# Fitting a nanobody to a charged helical surface

How can a binder cover a surface where oily and charged side chains lie side by side? This site on an ABM domain-containing protein from Chloroflexota is mostly helical, and it mixes valines and aromatic rings with glutamates, arginines and a glutamine. Burying the nonpolar groups is generally favorable, but polar groups that lose their water need new partners.

Target sequence: MPIYKTARFQVREDAIEIAKVAIETFVATVKAKEPKTLYYTSWQERDGPSRFLHHFAFEDEVAEQFHRETEWVQEFVSILYPTLVSDGVEFIDYIAVATTQR

Starting nanobody: QVQLQESGGGLVQPGGSLRLSCAASGSDVSKNAMGWYRQVPGKERELVATILSSGRTKFADSARGRFTISRGNAKNTVYLQMNNLKPEDTAVYYCWSFSGDKHMTGTWGQGTQVTVSS

Co-folded model of the target and the binder:
């Protein structure tokens, strides 16, 4: 069963560019090295540019655990987490209802 | 469930050395990303050093060449060796930890004060 998740977070205003660079590097690494990560998309809010939503999916729970334990997740969170405002990262799991994607 | 306790801070003269310790409970530091961050009142926390589970390290430019980060796995502890200390190194130093468990939680310690006399 695929695992569908979001991560929602807000960075400090002075850390937006640092976060975007870290996100770009991280997503490129996921694309290159995680064949069982079905997709990983990062969105920045247009009207609140310090706020981000990551939407991602894994083939199964084994793929999700692999992702969480990679060195490039460690590198990413070591840069990102200190830039977050007080709320941290909100992770939510989802059940797929419908999609236009195959 | 991860708890971090820093120690080793104190007052030191410019040019002196200190070794900070971060003892962890609730997780195995050899499997975590660990780091040291510092904060001067009125400013944001800034990276000092990180060590990944692989052993790879990264340092802020201000720390490069003067500071070393290491793990003592037998004591489940991470160390920051600080040499040639300068007044601008005066700050509260925080240990930070991340494990890739289900919750993806980063954990901060309570901080230890380092004061370099001027």
């Amino acid at each position: 069963m695929p695992i569908y998740k979001t991560a929602r977070f807000q960075v400090r205003e002075d850390a937006i560019e640092i976060a975007k660079v870290a996100i770009e590097t991280f997503v490129a690494t996921v694309k290159a090295k995680e064949p069982k990560t079905l997709y990983y998309t990062s969105w920045q809010e247009r009207d609140g540019p310090s706020r981000f939503l990551h939407h991602f999916a894994f083939e199964d729970e084994v793929a999700e655990q692999f992702h969480r334990e990679t060195e490039w997740v460690q590198e990413f969170v070591s840069i990102l987490y200190p830039t977050l405002v007080s709320d941290g990262v909100e992770f939510i799991d989802y059940i797929a209802v419908a999609t236009t994607q195959r | 469930q991860v708890q971090l306790q820093e120690s080793g801070g104190g007052l030191v003269q410019p040019g002196g050395s200190l070794r900070l310790s971060c003892a962890a409970s609730g997780s195995d530091v050899s499997k975590n990303a660990m780091g040291w961050y510092r904060q001067v009142p009125g400013k944001e926390r800034e990276l000092v050093a990180t060590i990944l589970s692989s052993g790879r390290t990264k340092f802020a430019d201000s720390a490069r060449g003067r500071f070393t980060i290491s793990r003592g796995n037998a004591k489940n502890t991470v160390y920051l060796q600080m040499n040639n200390l300068k007044p601008e190194d005066t700050a509260v130093y925080y240990c930070w930890s991340f494990s890739g468990d289900k919750h993806m939680t980063g954990t901060w310690g309570q901080g230890t004060q380092v004061t370099v006399s001027s």

All structures here are computed, and every change in binding is a model's prediction about the interface, not a measurement. Residues are numbered sequentially along each chain, without an antibody numbering scheme. Each trial mutates the template, meaning the best design so far, and is compared with it.

## S54R

The binder's S54, in CDR2, hydrogen bonds to the target's E71. What happens with arginine in its place?

The mutation is predicted to be harmless, and the template stays. R54 only grazes E71, so the opposite charges form no salt bridge.

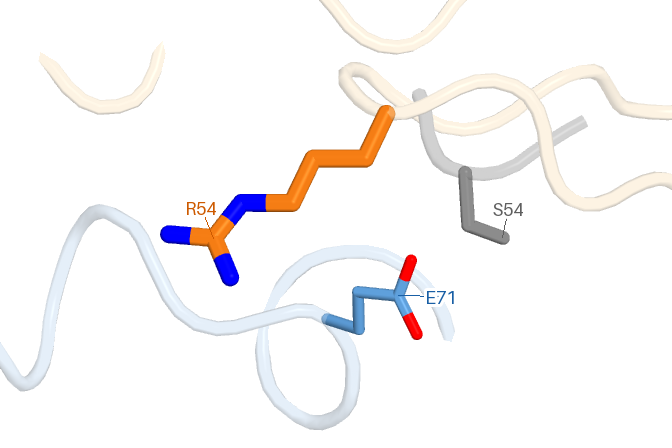
S54R beside the target's E71, with the old side chain in gray, the new one in orange and target residues in blue. Only one of the repeated predictions is pictured each time, with dashes for its possible hydrogen bonds; some don't hold up in repeat predictions, and the text doesn't count them.

## K102R

K102, in the binder's CDR3, makes only glancing contact with the target's R68. How does arginine compare?

It ranks level with the template and is not kept. R102 brings its positive charge near that of R68, apparently at little cost.

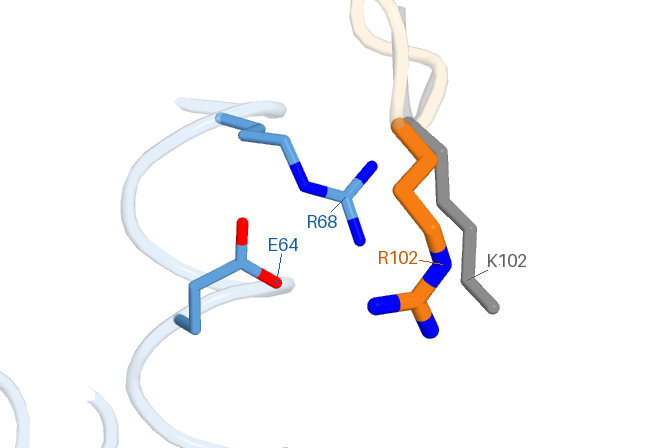
K102R with the target's E64 and R68.

## K58S

The binder's K58, in CDR2, has no consistent partner on the target. Does shortening it to serine matter?

Predicted binding is essentially unchanged, so lysine stays. S58 finds no partner either, which probably explains the indifference.

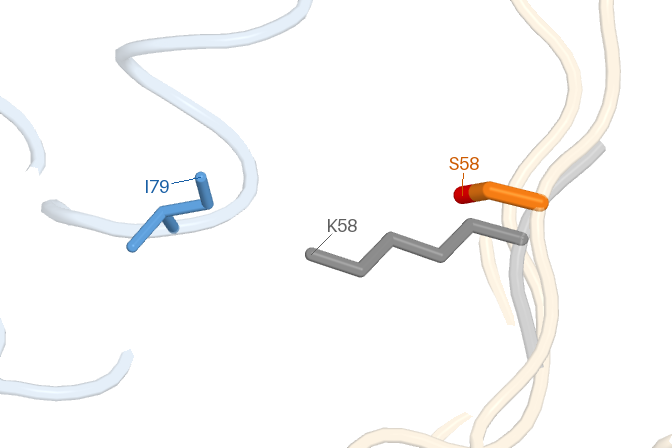
K58S with the target's I79.

## G100S and M104L

In CDR3, G100 makes a backbone hydrogen bond to the target's R68. M104 rests against the target's R68 and F91, and its backbone bonds to Y81. What do serine and leucine do here?

Together they are predicted to be harmless, and neither is adopted. Both backbone bonds survive, S100 reaches the target's E69, and L104 adds contact with V73. The binder's D101 loses its backbone bond to R68, so gains and losses may cancel.

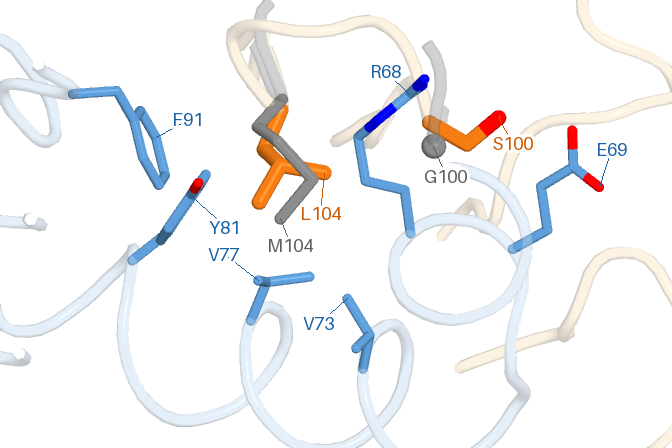
G100S and M104L among the target's R68, E69, V73, V77, Y81 and F91.

## F98L

The ring of F98, in CDR3, lies against the target's V73, Q74, V77 and Y81. What follows from changing it to leucine?

The variant is a poorer predicted binder and is dropped. L98 keeps Q74 and V77 but loses V73 and Y81, and new contacts from the binder's S54 and K102 do not compensate. Leucine is probably too small to span this largely nonpolar patch.

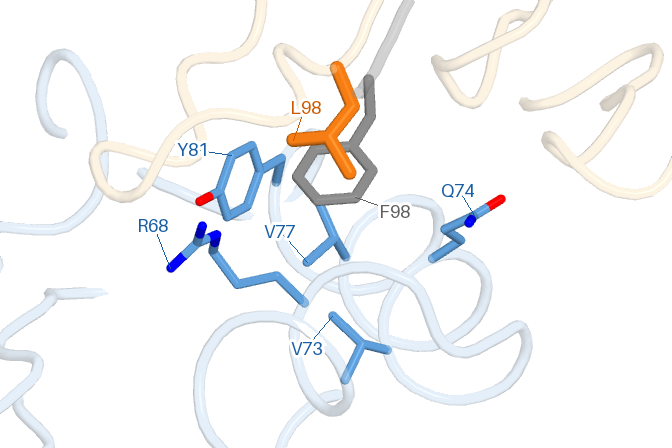
F98L with the target's R68, V73, Q74, V77 and Y81.

## S53T

S53, in CDR2, hydrogen bonds to the target's Q74 through both backbone and side chain. What is the effect of threonine?

This design ranks higher and becomes the template. T53 preserves the bonds and also nestles against Q74. Its extra methyl group likely adds close contact while the hydroxyl goes on doing its job.

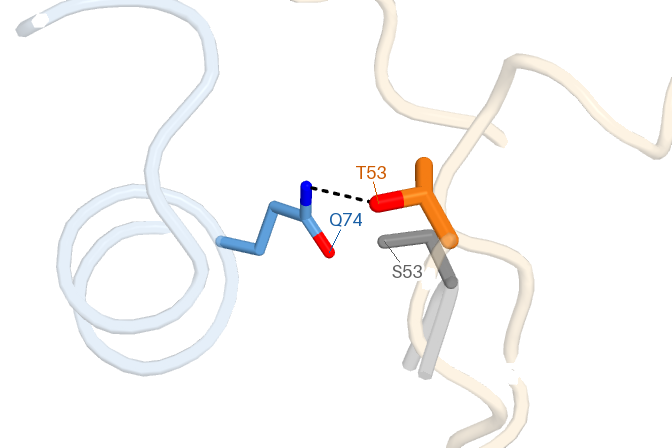
S53T beside the target's Q74.

## F98N and D101A

F98 covers the target's V73, Q74, V77 and Y81, while D101 bonds through its backbone to R68. How does the binder fare with asparagine and alanine at these CDR3 positions?

It ranks far lower and is discarded. The predicted complex is too uncertain for its contacts to be read. Given the F98L result, putting a small polar residue on the nonpolar patch is the likelier cause, though D101A may contribute.

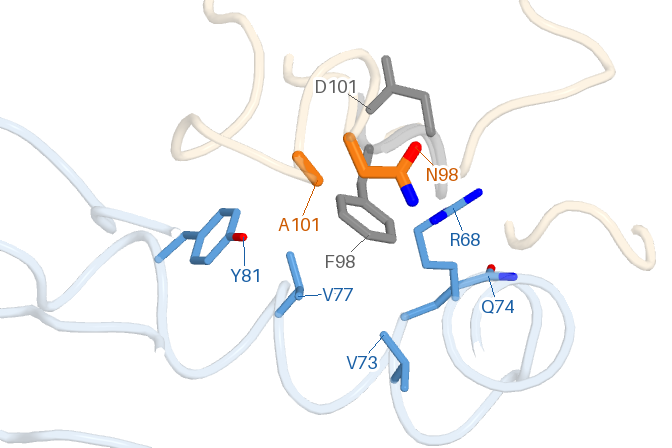
F98N and D101A with the target's R68, V73, Q74, V77 and Y81.

## L52R and G106Q

L52, in CDR2, leans on the target's E71, Q74 and E75, and G106, in CDR3, just brushes Y81. What comes of arginine at 52 and glutamine at 106?

The pair is predicted to be helpful, and both mutations enter the template. R52 forms a salt bridge with E71 but gives up Q74 and E75, and the binder's R56 loses its bridge to E75. Q106 settles against Y81, offering surface that glycine lacks. This trial alone cannot divide the credit.

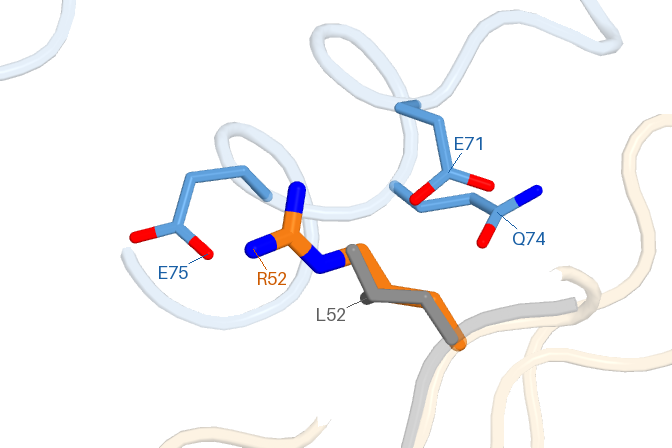
L52R with the target's E71, Q74 and E75.

## T53F and Q106R

The binder's T53 touches and hydrogen bonds to the target's Q74, and Q106 lies against Y81. What if they become phenylalanine and arginine?

The result is a much poorer predicted binder, with no reliable placement on the target, and the template stands. Phenylalanine has no hydroxyl and may crowd Q74, but arginine beside Y81 could also be responsible.

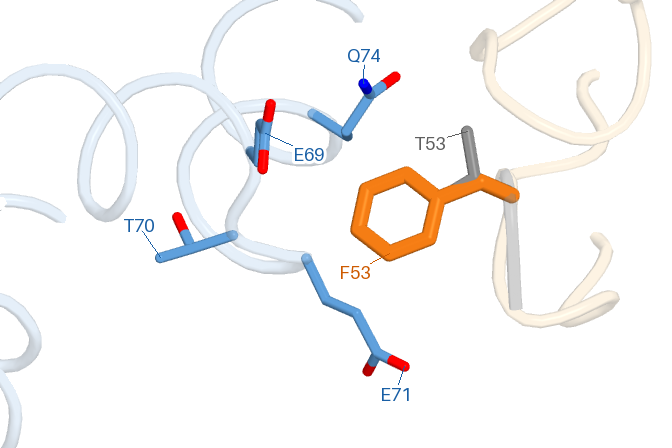
T53F with the target's E69, T70, E71 and Q74.

## K102R on the current template

The binder's K102 still only skims the target's R68. What does arginine do in this setting?

Again the ranking hardly moves, and lysine stays. R102 now forms a salt bridge with the target's D93 but remains near the positive R68, so attraction and repulsion may offset each other.

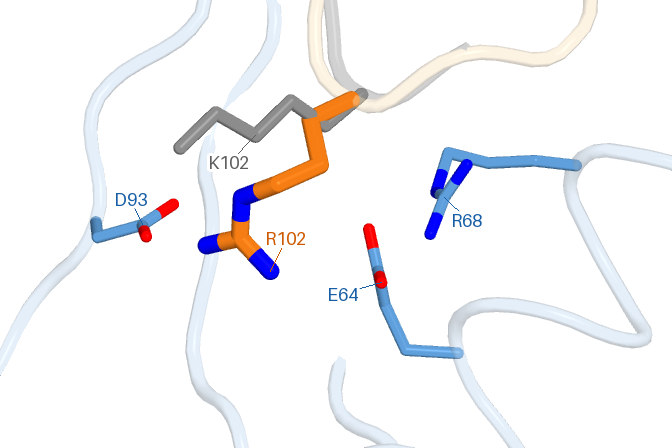
K102R with the target's E64, R68 and D93.

## R52H and K58I

In this template's CDR2, R52 forms a salt bridge with the target's E71, and K58 now forms one with E75. How do histidine and isoleucine perform?

The exchange is predicted to be harmless and is not carried forward. H52 hydrogen bonds to E71 and touches Q74 and E75, while I58 keeps contact with E75. The binder's R56 regains its bridge to E75, which suggests that neighboring residues can share the work of pairing with these glutamates.

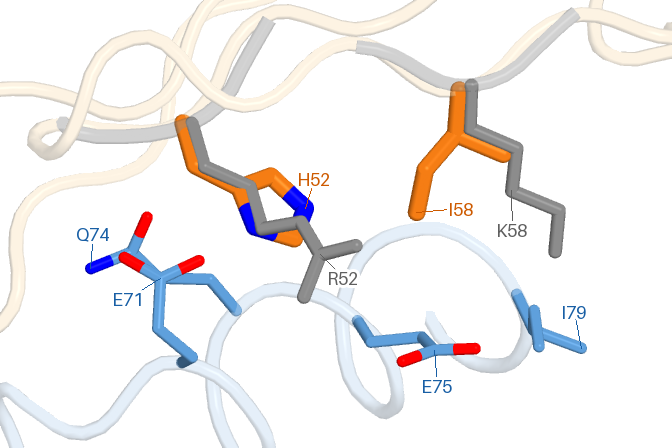
R52H and K58I with the target's E71, Q74, E75 and I79.

## S54L

The binder's S54 now bonds to the target's E71 through both backbone and hydroxyl. What does leucine change?

The design ranks lower and is set aside. L54 keeps the backbone bond and presses against E71, but the side-chain bond is gone. Since arginine was tolerated without that bond, the cost may come from placing an oily group against a carboxylate.

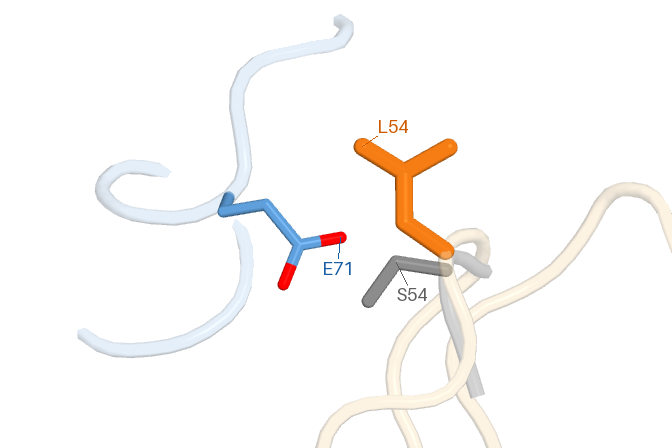
S54L beside the target's E71.

## S54D

Starting again from S54 and its hydrogen bonds to the target's E71, what does aspartate do?

It is predicted to be harmful, so serine remains. D54 loses the hydrogen bonds and puts a negative charge against E71, and the binder's R52 loses its bridge to that glutamate. Repulsion is the likely reason.

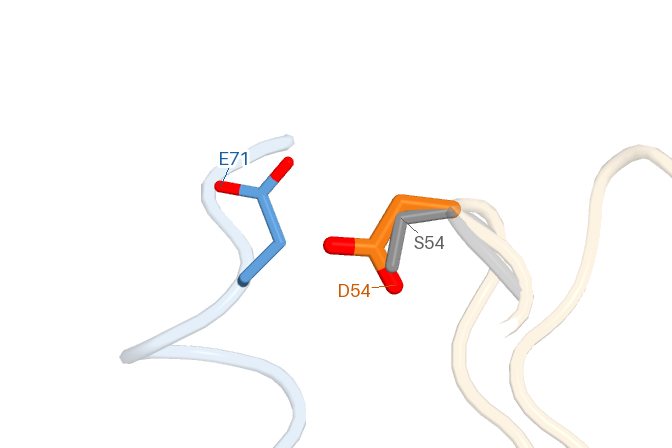
S54D beside the target's E71.

## T53R and D101W

The binder's T53 sits against the target's Q74 and bonds to it, and the backbone of D101 bonds to R68. What happens with arginine and tryptophan?

The variant ranks far lower and is dropped. R53 gains a salt bridge with the target's E69 but keeps only the backbone bond to Q74. W101 and its neighbors G100 and K102 engage the target's Q65, while M104 gains V73 and loses its backbone bond to Y81. The bulky residues seem to shift CDR3, though neither can be blamed alone.

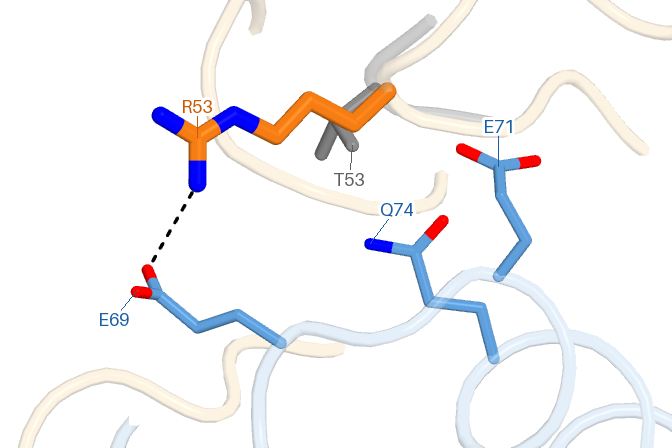
T53R with the target's E69, E71 and Q74.

## R52L

The binder's R52 touches the target's E71 and forms a salt bridge with it. What does a return to leucine do, with Q106 still present?

It makes no real difference to predicted binding, and the template keeps arginine. L52 trades the bridge for broader contact across E71, Q74 and E75. Because this undoes only L52R, the earlier gain from L52R and G106Q probably comes mainly from the glutamine against Y81.

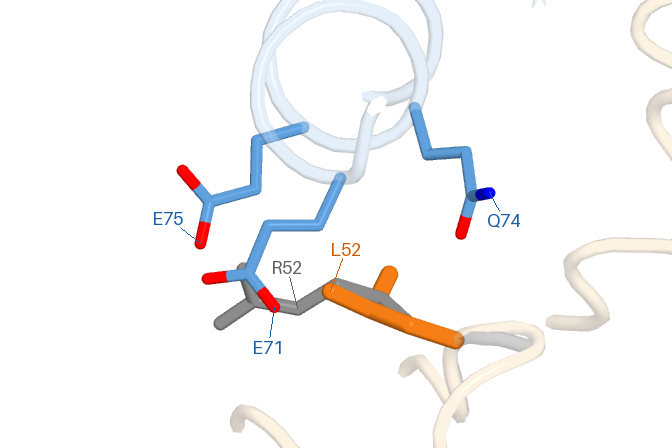
R52L with the target's E71, Q74 and E75.

## G100D

The binder's G100 makes a backbone hydrogen bond to the target's R68. How does aspartate fare in this spot?

It is predicted to be very harmful and is rejected. The backbone bond holds, but D100 sits against the target's negative E69. The binder's F98 loses V73 and Q74, and a new bond from Q106 to the backbone of Y81 does not compensate. Serine was tolerated here alongside M104L, so charge repulsion that unsettles the loop is a plausible cause.

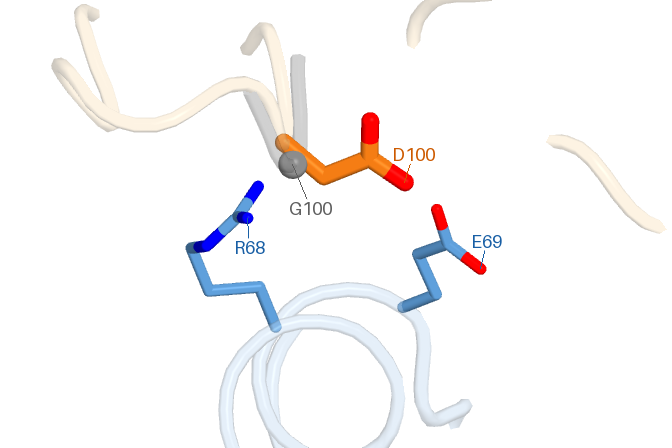
G100D with the target's R68 and E69.

## R52K and G100S

The binder's R52 pairs with the target's E71, and the backbone of G100 bonds to R68. What results from lysine at 52 and serine at 100?

This is a better predicted binder, and it becomes the template. K52 lies across E71, Q74 and E75 and forms a salt bridge with E75, combining leucine's broad contact with a charge pair. S100 keeps the R68 bond and touches E69 without a negative charge, although the binder's D101 loses its bond to R68. Neither mutation is tested alone, so either or both may account for the gain.

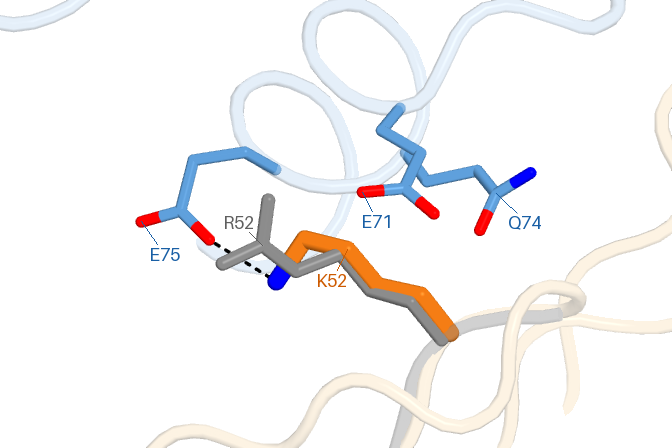
R52K with the target's E71, Q74 and E75.

## What this target wants from a binder

The best design carries L52K, S53T, G100S and G106Q. It ranks far higher than the starting nanobody, and its interface is predicted with confidence.

Final sequence: QVQLQESGGGLVQPGGSLRLSCAASGSDVSKNAMGWYRQVPGKERELVATIKTSGRTKFADSARGRFTISRGNAKNTVYLQMNNLKPEDTAVYYCWSFSSDKHMTQTWGQGTQVTVSS

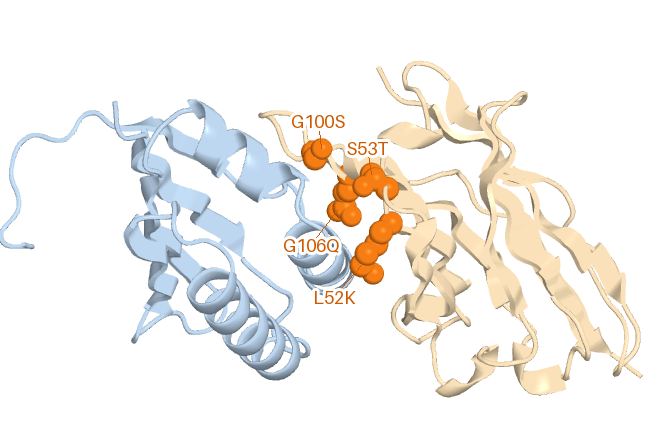
The final complex, with the target in pale blue, the binder in pale orange and side chains that differ from the start as orange spheres.

The predictions favor a broad aromatic side chain at binder position 98, covering the target's V73, Q74, V77 and Y81. Glutamine at 106 appears to extend the coverage of Y81, while methionine or leucine at 104 meets R68 and F91. Around them, the binder's W96 contacts V77 and S78, Y37 and W108 contact P82, and E44 pairs with R12, though no trial tests these positions.

In CDR2, the predictions favor threonine at 53, which both bonds to and rests against the target's Q74. Serine at 54 and the positive K52, R56 and K58 suit the target's acidic E71 and E75, but positions 52 and 58 accept other side chains, and an added salt bridge does not guarantee a predicted gain. Position 100 suits a small, uncharged residue.

The changes to avoid are a smaller side chain at 98, an oily one at 54, and a negative charge at 54 or 100, where the binder faces the target's E71 and E69. Bulky residues at 53 also look risky, although they are seen only in double mutants.